Client: The target is a TonB C-terminal domain-containing protein from a Flavobacteriales bacterium: MNKLIITLFLIVPLVGLSQSSEELKFDELFTQLDTMPTYVDGEEALLQFFNENSSMKFIKKKKYGSLVSINFIVSKEGKVYEPKVLVSTTKEKGEEVKRLILLTHWEPGIRKGKKVNVSHNLVVNVE

The starting antibody Fv, numbered sequentially along each chain, is: VH: QVQLVQSGAEVKKPGASVKVSCKASGYRFTDYAMHWVRQAPGQGLEWIGKISIVADLKHFNQKFEDRATLTVDRSTSTVYMELSSLRSEDTAVYYCAKNDYKKRTYWGQGTTVTVSS VL: DIQMTQSPSSLSASVGDRVTITCRTSGNDDDYFAWYQQKPGKAPKLLIYNADSLEDAVPSRFSGSGSGTDYTLTISSLQPEDFATYYCQHGDKYSWTFGGGTKVEIK

Predicted starting complex, target first:
Amino acid sequence: MNKLIITLFLIVPLVGLSQSSEELKFDELFTQLDTMPTYVDGEEALLQFFNENSSMKFIKKKKYGSLVSINFIVSKEGKVYEPKVLVSTTKEKGEEVKRLILLTHWEPGIRKGKKVNVSHNLVVNVE
Amino acid sequence: QVQLVQSGAEVKKPGASVKVSCKASGYRFTDYAMHWVRQAPGQGLEWIGKISIVADLKHFNQKFEDRATLTVDRSTSTVYMELSSLRSEDTAVYYCAKNDYKKRTYWGQGTTVTVSS
Amino acid sequence: DIQMTQSPSSLSASVGDRVTITCRTSGNDDDYFAWYQQKPGKAPKLLIYNADSLEDAVPSRFSGSGSGTDYTLTISSLQPEDFATYYCQHGDKYSWTFGGGTKVEIK
């Protein structure tokens, strides 16, 4: 018996990747644009989407403590990545907006006639 | 163009259940909730409930909360309404309906459900 | 729960008459309001959305007005095709509520 079978067990960390925390990998991320990303049918449609998919009430008019500001990446395919809450009066409101923004799909930003990956900010009001 | 196409008419016995389908096309199915409304013969419009497509959030008229079930099949862009423990007063035309972002409303063609002995 | 009172429940009118139908609701301005026409055997047809916006292809003799608790549908000059039942609707993020209906009959 001159064959030695060496079985190497590589311990590879297994990360559950079936969910909303997708990792974004890009060669370039643009911040100066000809056209900014937009939600299909605009801000009214986005507000309706948030209200339909949340137990929290989203409102047009700012009220004391309602403001949530969020930064995220809109890919050239219109998908949202890496949301970060910038301002929120409560952790719960910030986390809810973060969850909701990951469910949205956008028209991408345009630079020099081409769709590009871009950082985008959004302000919403949560009652 | 928005289209809501419902399943065909049903005849049921008291105590049975009925499941009505509503297949949506012509818009981003995941962006808008679906409502269900019924109308008994000679009666007004009665809201049953709504379901959000992505979050699976449901709201019901209290009258139907214990008997109505709303479900979604995203792969077929179809919403289902099931009403259990049927009685003769559940005889009605059942509609699916949705708002768009301008608050305009679109309706399915209706599904007649008849509950009789 | 939203409360809705639609008045009148029925009316008789002649071609050319001005018809006014009212709804009173416990809702508020942040909600939406609509008017529908329904003929026997047909699904409701949207006439007015967002309280006062006329749906495409709906004749200009139809108009909606109101805000807050009081809403009105007006038909400025009734036509033969306008004999139908009319419904108001309130909607918010939670639910829809319909008025009891107004049957407009030929006199």

Consultant: Every structure and binding outcome here is a computational prediction, not a measurement.

Client: The first step changes heavy-chain tyrosine 32 to leucine and valine 54 to serine. How does that stack up against the start?

Consultant: Far behind it in predicted binding, so the start remains the current lead. Heavy-chain Leu32 still rests against target Gln48, but Ser54 loses valine's packing against target Phe49 and Leu103. A hydroxyl probably suits that greasy patch poorly, though either mutation could be responsible. Heavy-chain Arg28 and Ala33 also lose contacts.

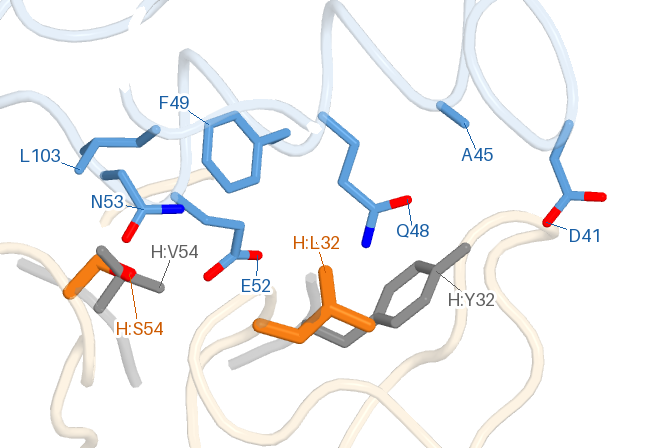
Heavy-chain valine 54 to serine and tyrosine 32 to leucine, with old side chains gray, new ones orange, and target residues including Gln48, Phe49 and Leu103 blue. Throughout, dashed lines are the polar contacts of just the one model drawn; the text goes by what most predictions agree on, which may be fewer bonds.

Client: Does changing heavy-chain threonine 30 to valine and aspartate 31 to phenylalanine reduce affinity?

Consultant: Yes, predicted affinity decreases, and neither is kept. Heavy-chain Phe31 lies against target Phe49 as aspartate does, but its ring cannot supply the hydrogen bond to target Tyr39. Heavy-chain Val30 loses threonine's faint touch on target Phe49, so the added hydrophobic surface buys no new contact.

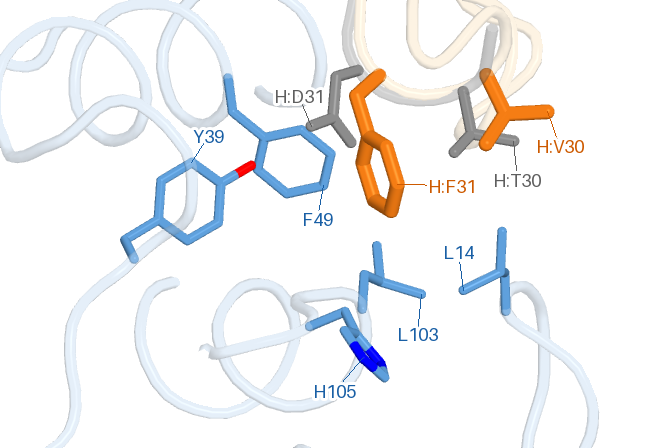
Heavy-chain aspartate 31 to phenylalanine and threonine 30 to valine, with target Tyr39 and Phe49.

Client: Is heavy-chain tyrosine 32 to glycine, with lysine 50 to leucine, an upgrade?

Consultant: No, it's a large predicted downgrade. In the current lead, heavy-chain Tyr32 leans on target Gln48 and heavy-chain Lys50 grazes target Glu52. The variant cannot be placed reliably on the target, so its contacts are unknown. Removing a ring and a positive charge could both matter.

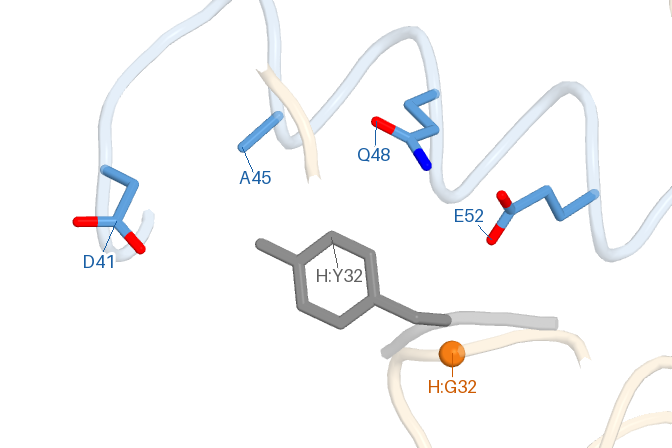
Heavy-chain tyrosine 32 to glycine, with target Asp41, Gln48 and Glu52.

Client: Do heavy-chain valine 54 to tryptophan and light-chain lysine 93 to glutamate improve complementarity?

Consultant: No, modelled binding worsens sharply, again without a trustworthy arrangement of the complex. Light-chain Lys93 hydrogen-bonds to the backbone of target Asn51, Ser54 and Met56, and glutamate cannot donate such bonds. Tryptophan may also be too bulky for valine's place against target Phe49 and Leu103. Both are dropped.

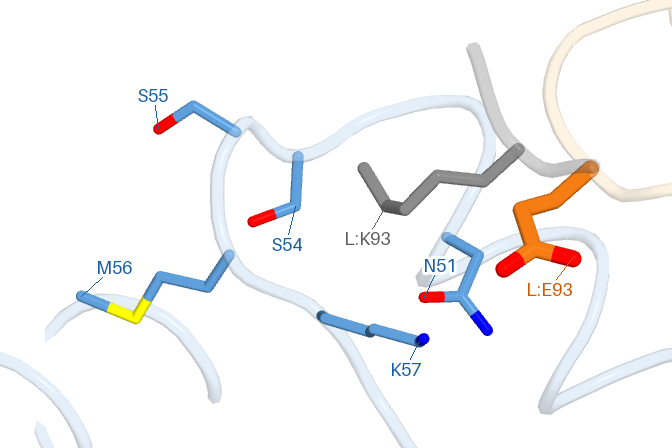
Light-chain lysine 93 to glutamate, with target Asn51, Ser54 and Met56.

Client: Characterise the outcome of heavy-chain isoleucine 53 to proline and alanine 55 to serine.

Consultant: Improved predicted binding, making this the current lead. Heavy-chain Ala55 bonds to target Asn53 through its backbone, whereas serine uses its hydroxyl, a natural partner for an amide. Heavy-chain Pro53 gives up a marginal contact with that asparagine but may stiffen the loop. Either could explain the gain, which comes despite heavy-chain Arg28 and Asp31 losing their hydrogen bonds to the target.

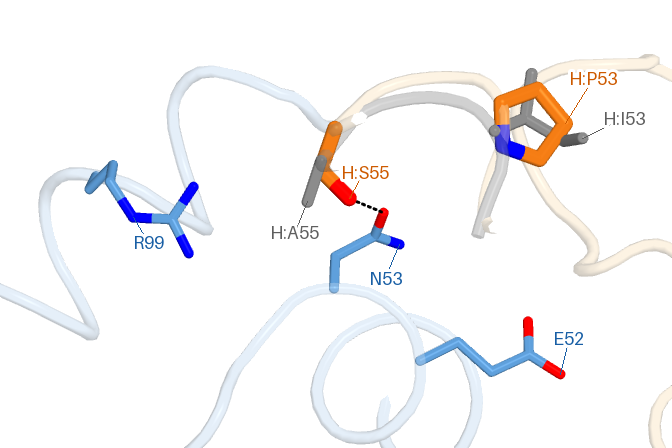
Heavy-chain alanine 55 to serine and isoleucine 53 to proline, with target Glu52 and Asn53.

Client: Are heavy-chain tyrosine 101 to leucine and light-chain lysine 93 to arginine likely to hurt the interaction?

Consultant: Yes, they are predicted to hurt it badly. Heavy-chain Leu101 trades the ring's packing against target Asp41 and Ala45 for a backbone hydrogen bond to target Gln48. Light-chain Arg93 still bonds to the target backbone and even adds partners, so extra hydrogen bonds do not ensure a gain. The cost may lie in the missing ring, or in heavy-chain Lys102 now approaching the like-charged target Lys60.

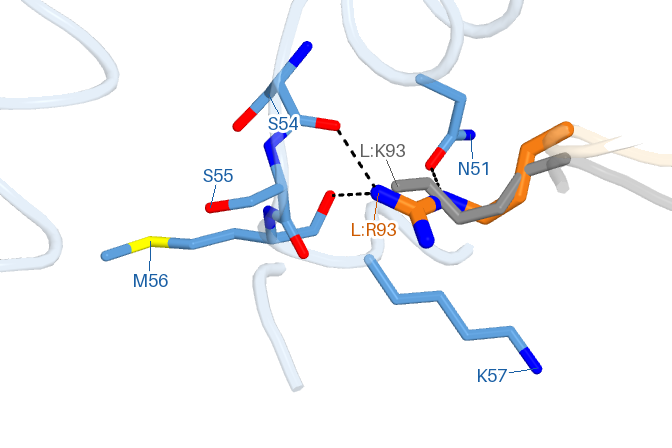
Light-chain lysine 93 to arginine, with target Asn51, Ser54, Ser55 and Met56.

Client: How does heavy-chain tyrosine 32 to phenylalanine, with serine 52 to glycine, compare with the current lead?

Consultant: Far behind it, by prediction. Heavy-chain Phe32 stays against target Gln48 but lacks the hydroxyl that bonds to target Asp41 in the current lead. Heavy-chain Gly52 loses serine's bond to the backbone of target Glu52 and may loosen the loop, as heavy-chain Val54 slips off target Phe49. New contacts, including a salt bridge from heavy-chain Lys50 to target Glu52, apparently cannot compensate.

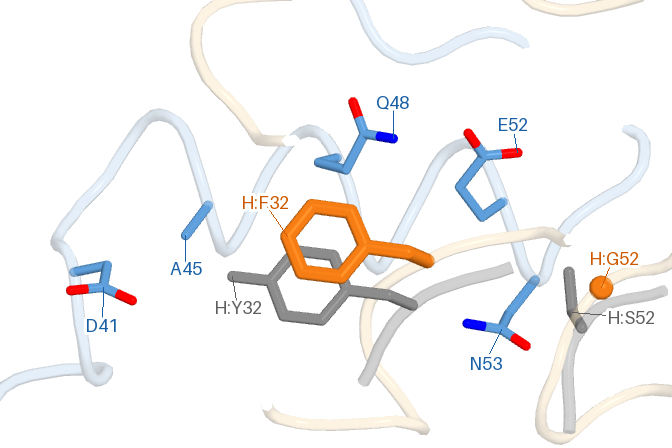
Heavy-chain tyrosine 32 to phenylalanine and serine 52 to glycine, with target Asp41, Gln48 and Glu52.

Client: Do heavy-chain serine 52 to alanine and asparagine 99 to arginine reduce affinity?

Consultant: No, computed affinity increases, and both join the current lead. Heavy-chain Asn99 only brushes target Gln48, while Arg99 hydrogen-bonds to it through its own backbone. Heavy-chain Ala52 gives up the bond to target Glu52, so that bond looks dispensable. This suggests the previous step suffers more from glycine's flexibility or the missing tyrosine hydroxyl.

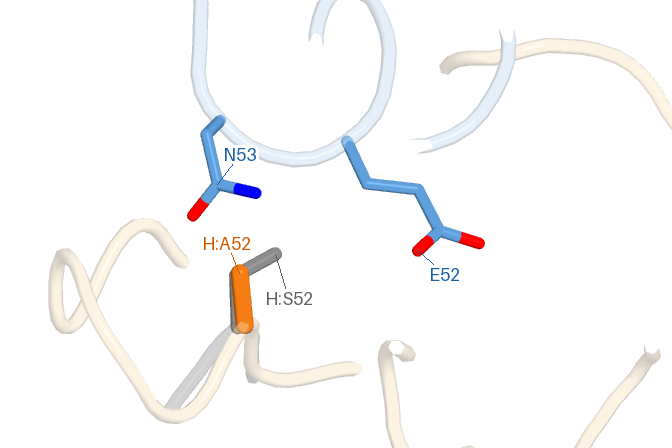
Heavy-chain serine 52 to alanine, with target Glu52 and Asn53.

Client: Is heavy-chain tyrosine 101 to arginine, with light-chain tyrosine 94 to isoleucine, an upgrade?

Consultant: No, it's a steep downgrade in expected binding. Heavy-chain Arg101 keeps contact with target Asp41 and Ala45, forming a salt bridge to the former, but loses target Glu44. Light-chain Ile94 loses a glancing contact with target Ser55. A charge pair may be a poor substitute for a broad ring, although either tyrosine could be the important one.

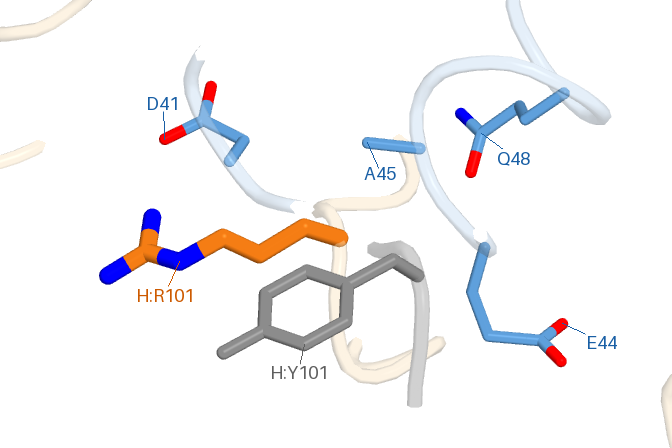
Heavy-chain tyrosine 101 to arginine, with target Asp41, Glu44 and Ala45.

Client: Do heavy-chain serine 55 to histidine and light-chain lysine 93 to tyrosine improve the fit?

Consultant: No, predicted binding becomes much worse. Heavy-chain His55 leaves target Asn53 for target Leu103, forfeiting serine's hydrogen bond. Light-chain Tyr93 lies against target Gln48, Asn51 and Glu52 with none of lysine's bonds to the backbone. Both exchange directed polar contacts for packing, which probably explains the loss.

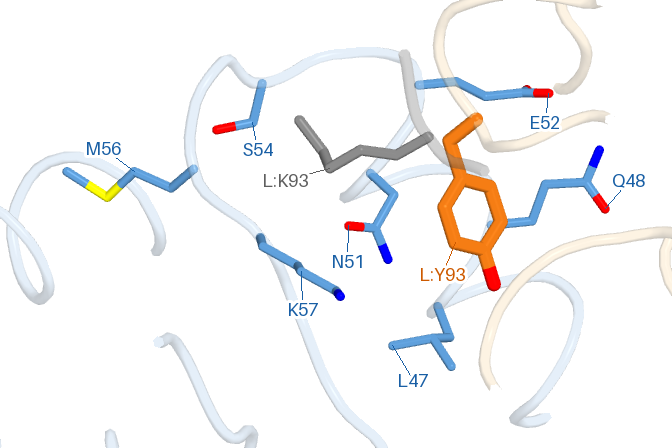
Light-chain lysine 93 to tyrosine, with target Gln48, Asn51 and Glu52.

Client: What is the outcome of heavy-chain aspartate 31 to glutamate and serine 55 back to alanine?

Consultant: Impaired binding in the prediction, so the current lead stands. Heavy-chain Asp31 only skims target Tyr39 there, and the longer glutamate reaches it with a hydrogen bond. However, heavy-chain Ala55 can bond to target Asn53 only through its backbone, and heavy-chain Val54 loses target Phe49. That fits a useful role for the serine hydroxyl without isolating it.

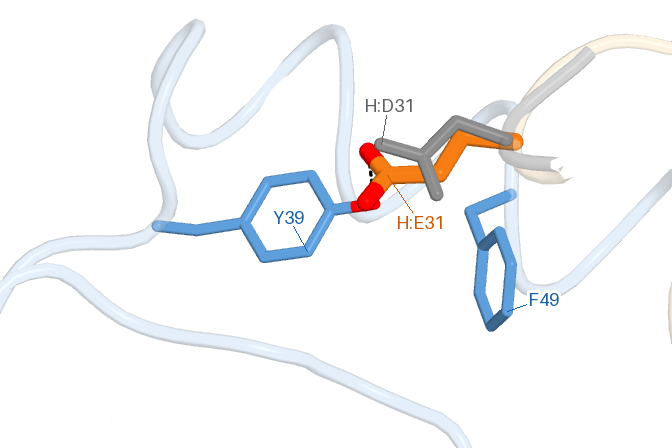
Heavy-chain aspartate 31 to glutamate, with target Tyr39 and Phe49 and the old binder overlaid on the new pose.

Client: Is heavy-chain arginine 99 back to asparagine, with light-chain lysine 93 to histidine, likely to hurt?

Consultant: Yes, binding is expected to weaken. Heavy-chain Asn99 retains the backbone bond to target Gln48, so that bond does not require arginine. Light-chain His93 still touches target Asn51 and Lys57 but makes no bonds to the target backbone. Its shorter reach seems the likelier cause.

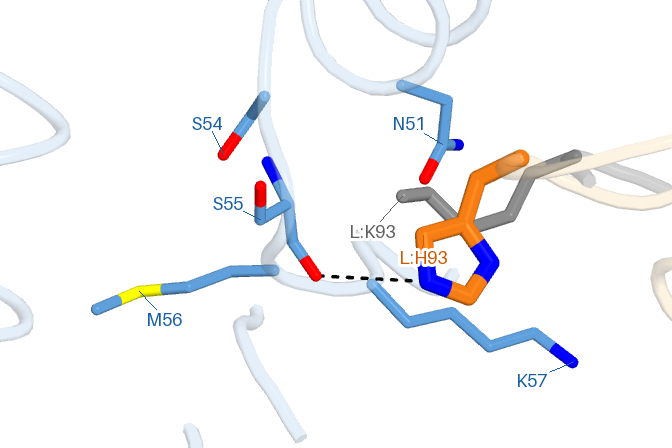
Light-chain lysine 93 to histidine, with target Asn51, Ser54, Met56 and Lys57.

Client: How do heavy-chain aspartate 31 to tyrosine and alanine 52 to leucine stack up?

Consultant: Behind the current lead in modelled binding. Heavy-chain Tyr31 settles against target Tyr39 and Val40 and bonds to the backbone of target His105, while heavy-chain Leu52 presses on target Glu52 and Asn53. Both replace faint contacts, and salt bridges appear elsewhere. Yet heavy-chain Ala33 loses its hold on target Glu52, and heavy-chain Arg28 leaves target His105, so the bulk may displace more useful contacts.

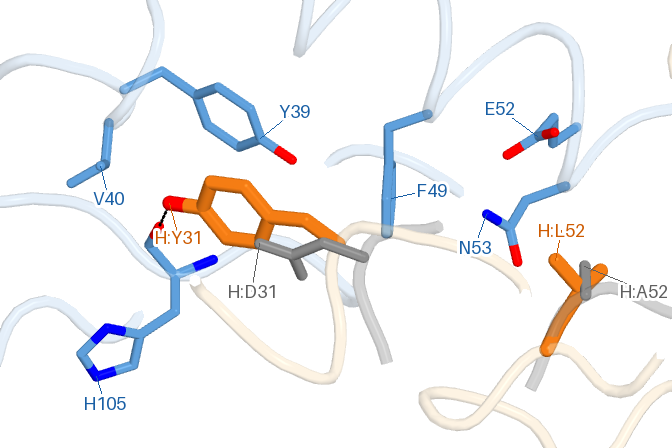
Heavy-chain aspartate 31 to tyrosine and alanine 52 to leucine, with target Tyr39, Val40, Glu52, Asn53 and His105.

Client: Do heavy-chain valine 54 to alanine and threonine 105 to valine reduce affinity?

Consultant: No, predicted affinity rises, and both are kept. Heavy-chain Ala54 retains target Phe49 while releasing Leu103, and heavy-chain Ser55 adds a backbone bond to target Asn53, perhaps because the loop sits closer. Light-chain Asp30 is also no longer near the like-charged target Glu127. Heavy-chain position 105 has no stable target contact before or after, so contacts cannot explain any contribution from it.

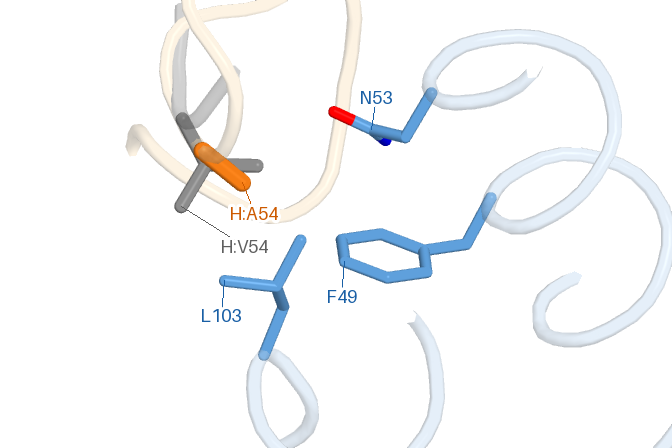
Heavy-chain valine 54 to alanine, with target Phe49, Asn53 and Leu103.

Client: Which design is best overall?

Consultant: That one, predicted to bind far better than the start, with a confidently modelled interface. It carries heavy-chain Ala52, Pro53, Ala54, Ser55, Arg99 and Val105, with the light chain unchanged: VH: QVQLVQSGAEVKKPGASVKVSCKASGYRFTDYAMHWVRQAPGQGLEWIGKIAPASDLKHFNQKFEDRATLTVDRSTSTVYMELSSLRSEDTAVYYCAKRDYKKRVYWGQGTTVTVSS VL: DIQMTQSPSSLSASVGDRVTITCRTSGNDDDYFAWYQQKPGKAPKLLIYNADSLEDAVPSRFSGSGSGTDYTLTISSLQPEDFATYYCQHGDKYSWTFGGGTKVEIK

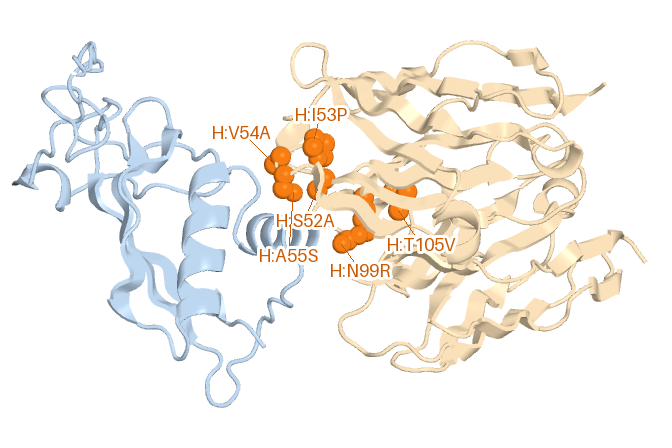
The final complex, with the target pale blue, the binder pale orange and side chains that differ from the start as orange spheres.

Client: What does this target want from a binder?

Consultant: The mutations come in pairs, so individual preferences are inferences. The predictions favor lysine at light-chain 93, donating hydrogen bonds to the backbone of target Asn51, Ser54 and Met56. They favor tyrosines at heavy-chain 32 and 101, the first meeting target Asp41 and Gln48, the second covering target Asp41 and Ala45. Every variant replacing one of these three fares worse.

Small side chains suit the nearby heavy-chain loop: alanine at 52, a small nonpolar residue at 54 against target Phe49, and serine at 55 bonding to target Asn53. Heavy-chain Arg99 and Ala33 add hydrogen bonds to target Gln48 and Glu52, respectively. The predictions argue against bulk at heavy-chain 31, 52, 54 and 55, against glycine at heavy-chain 32 or 52, and against gaining salt bridges at the expense of existing packing.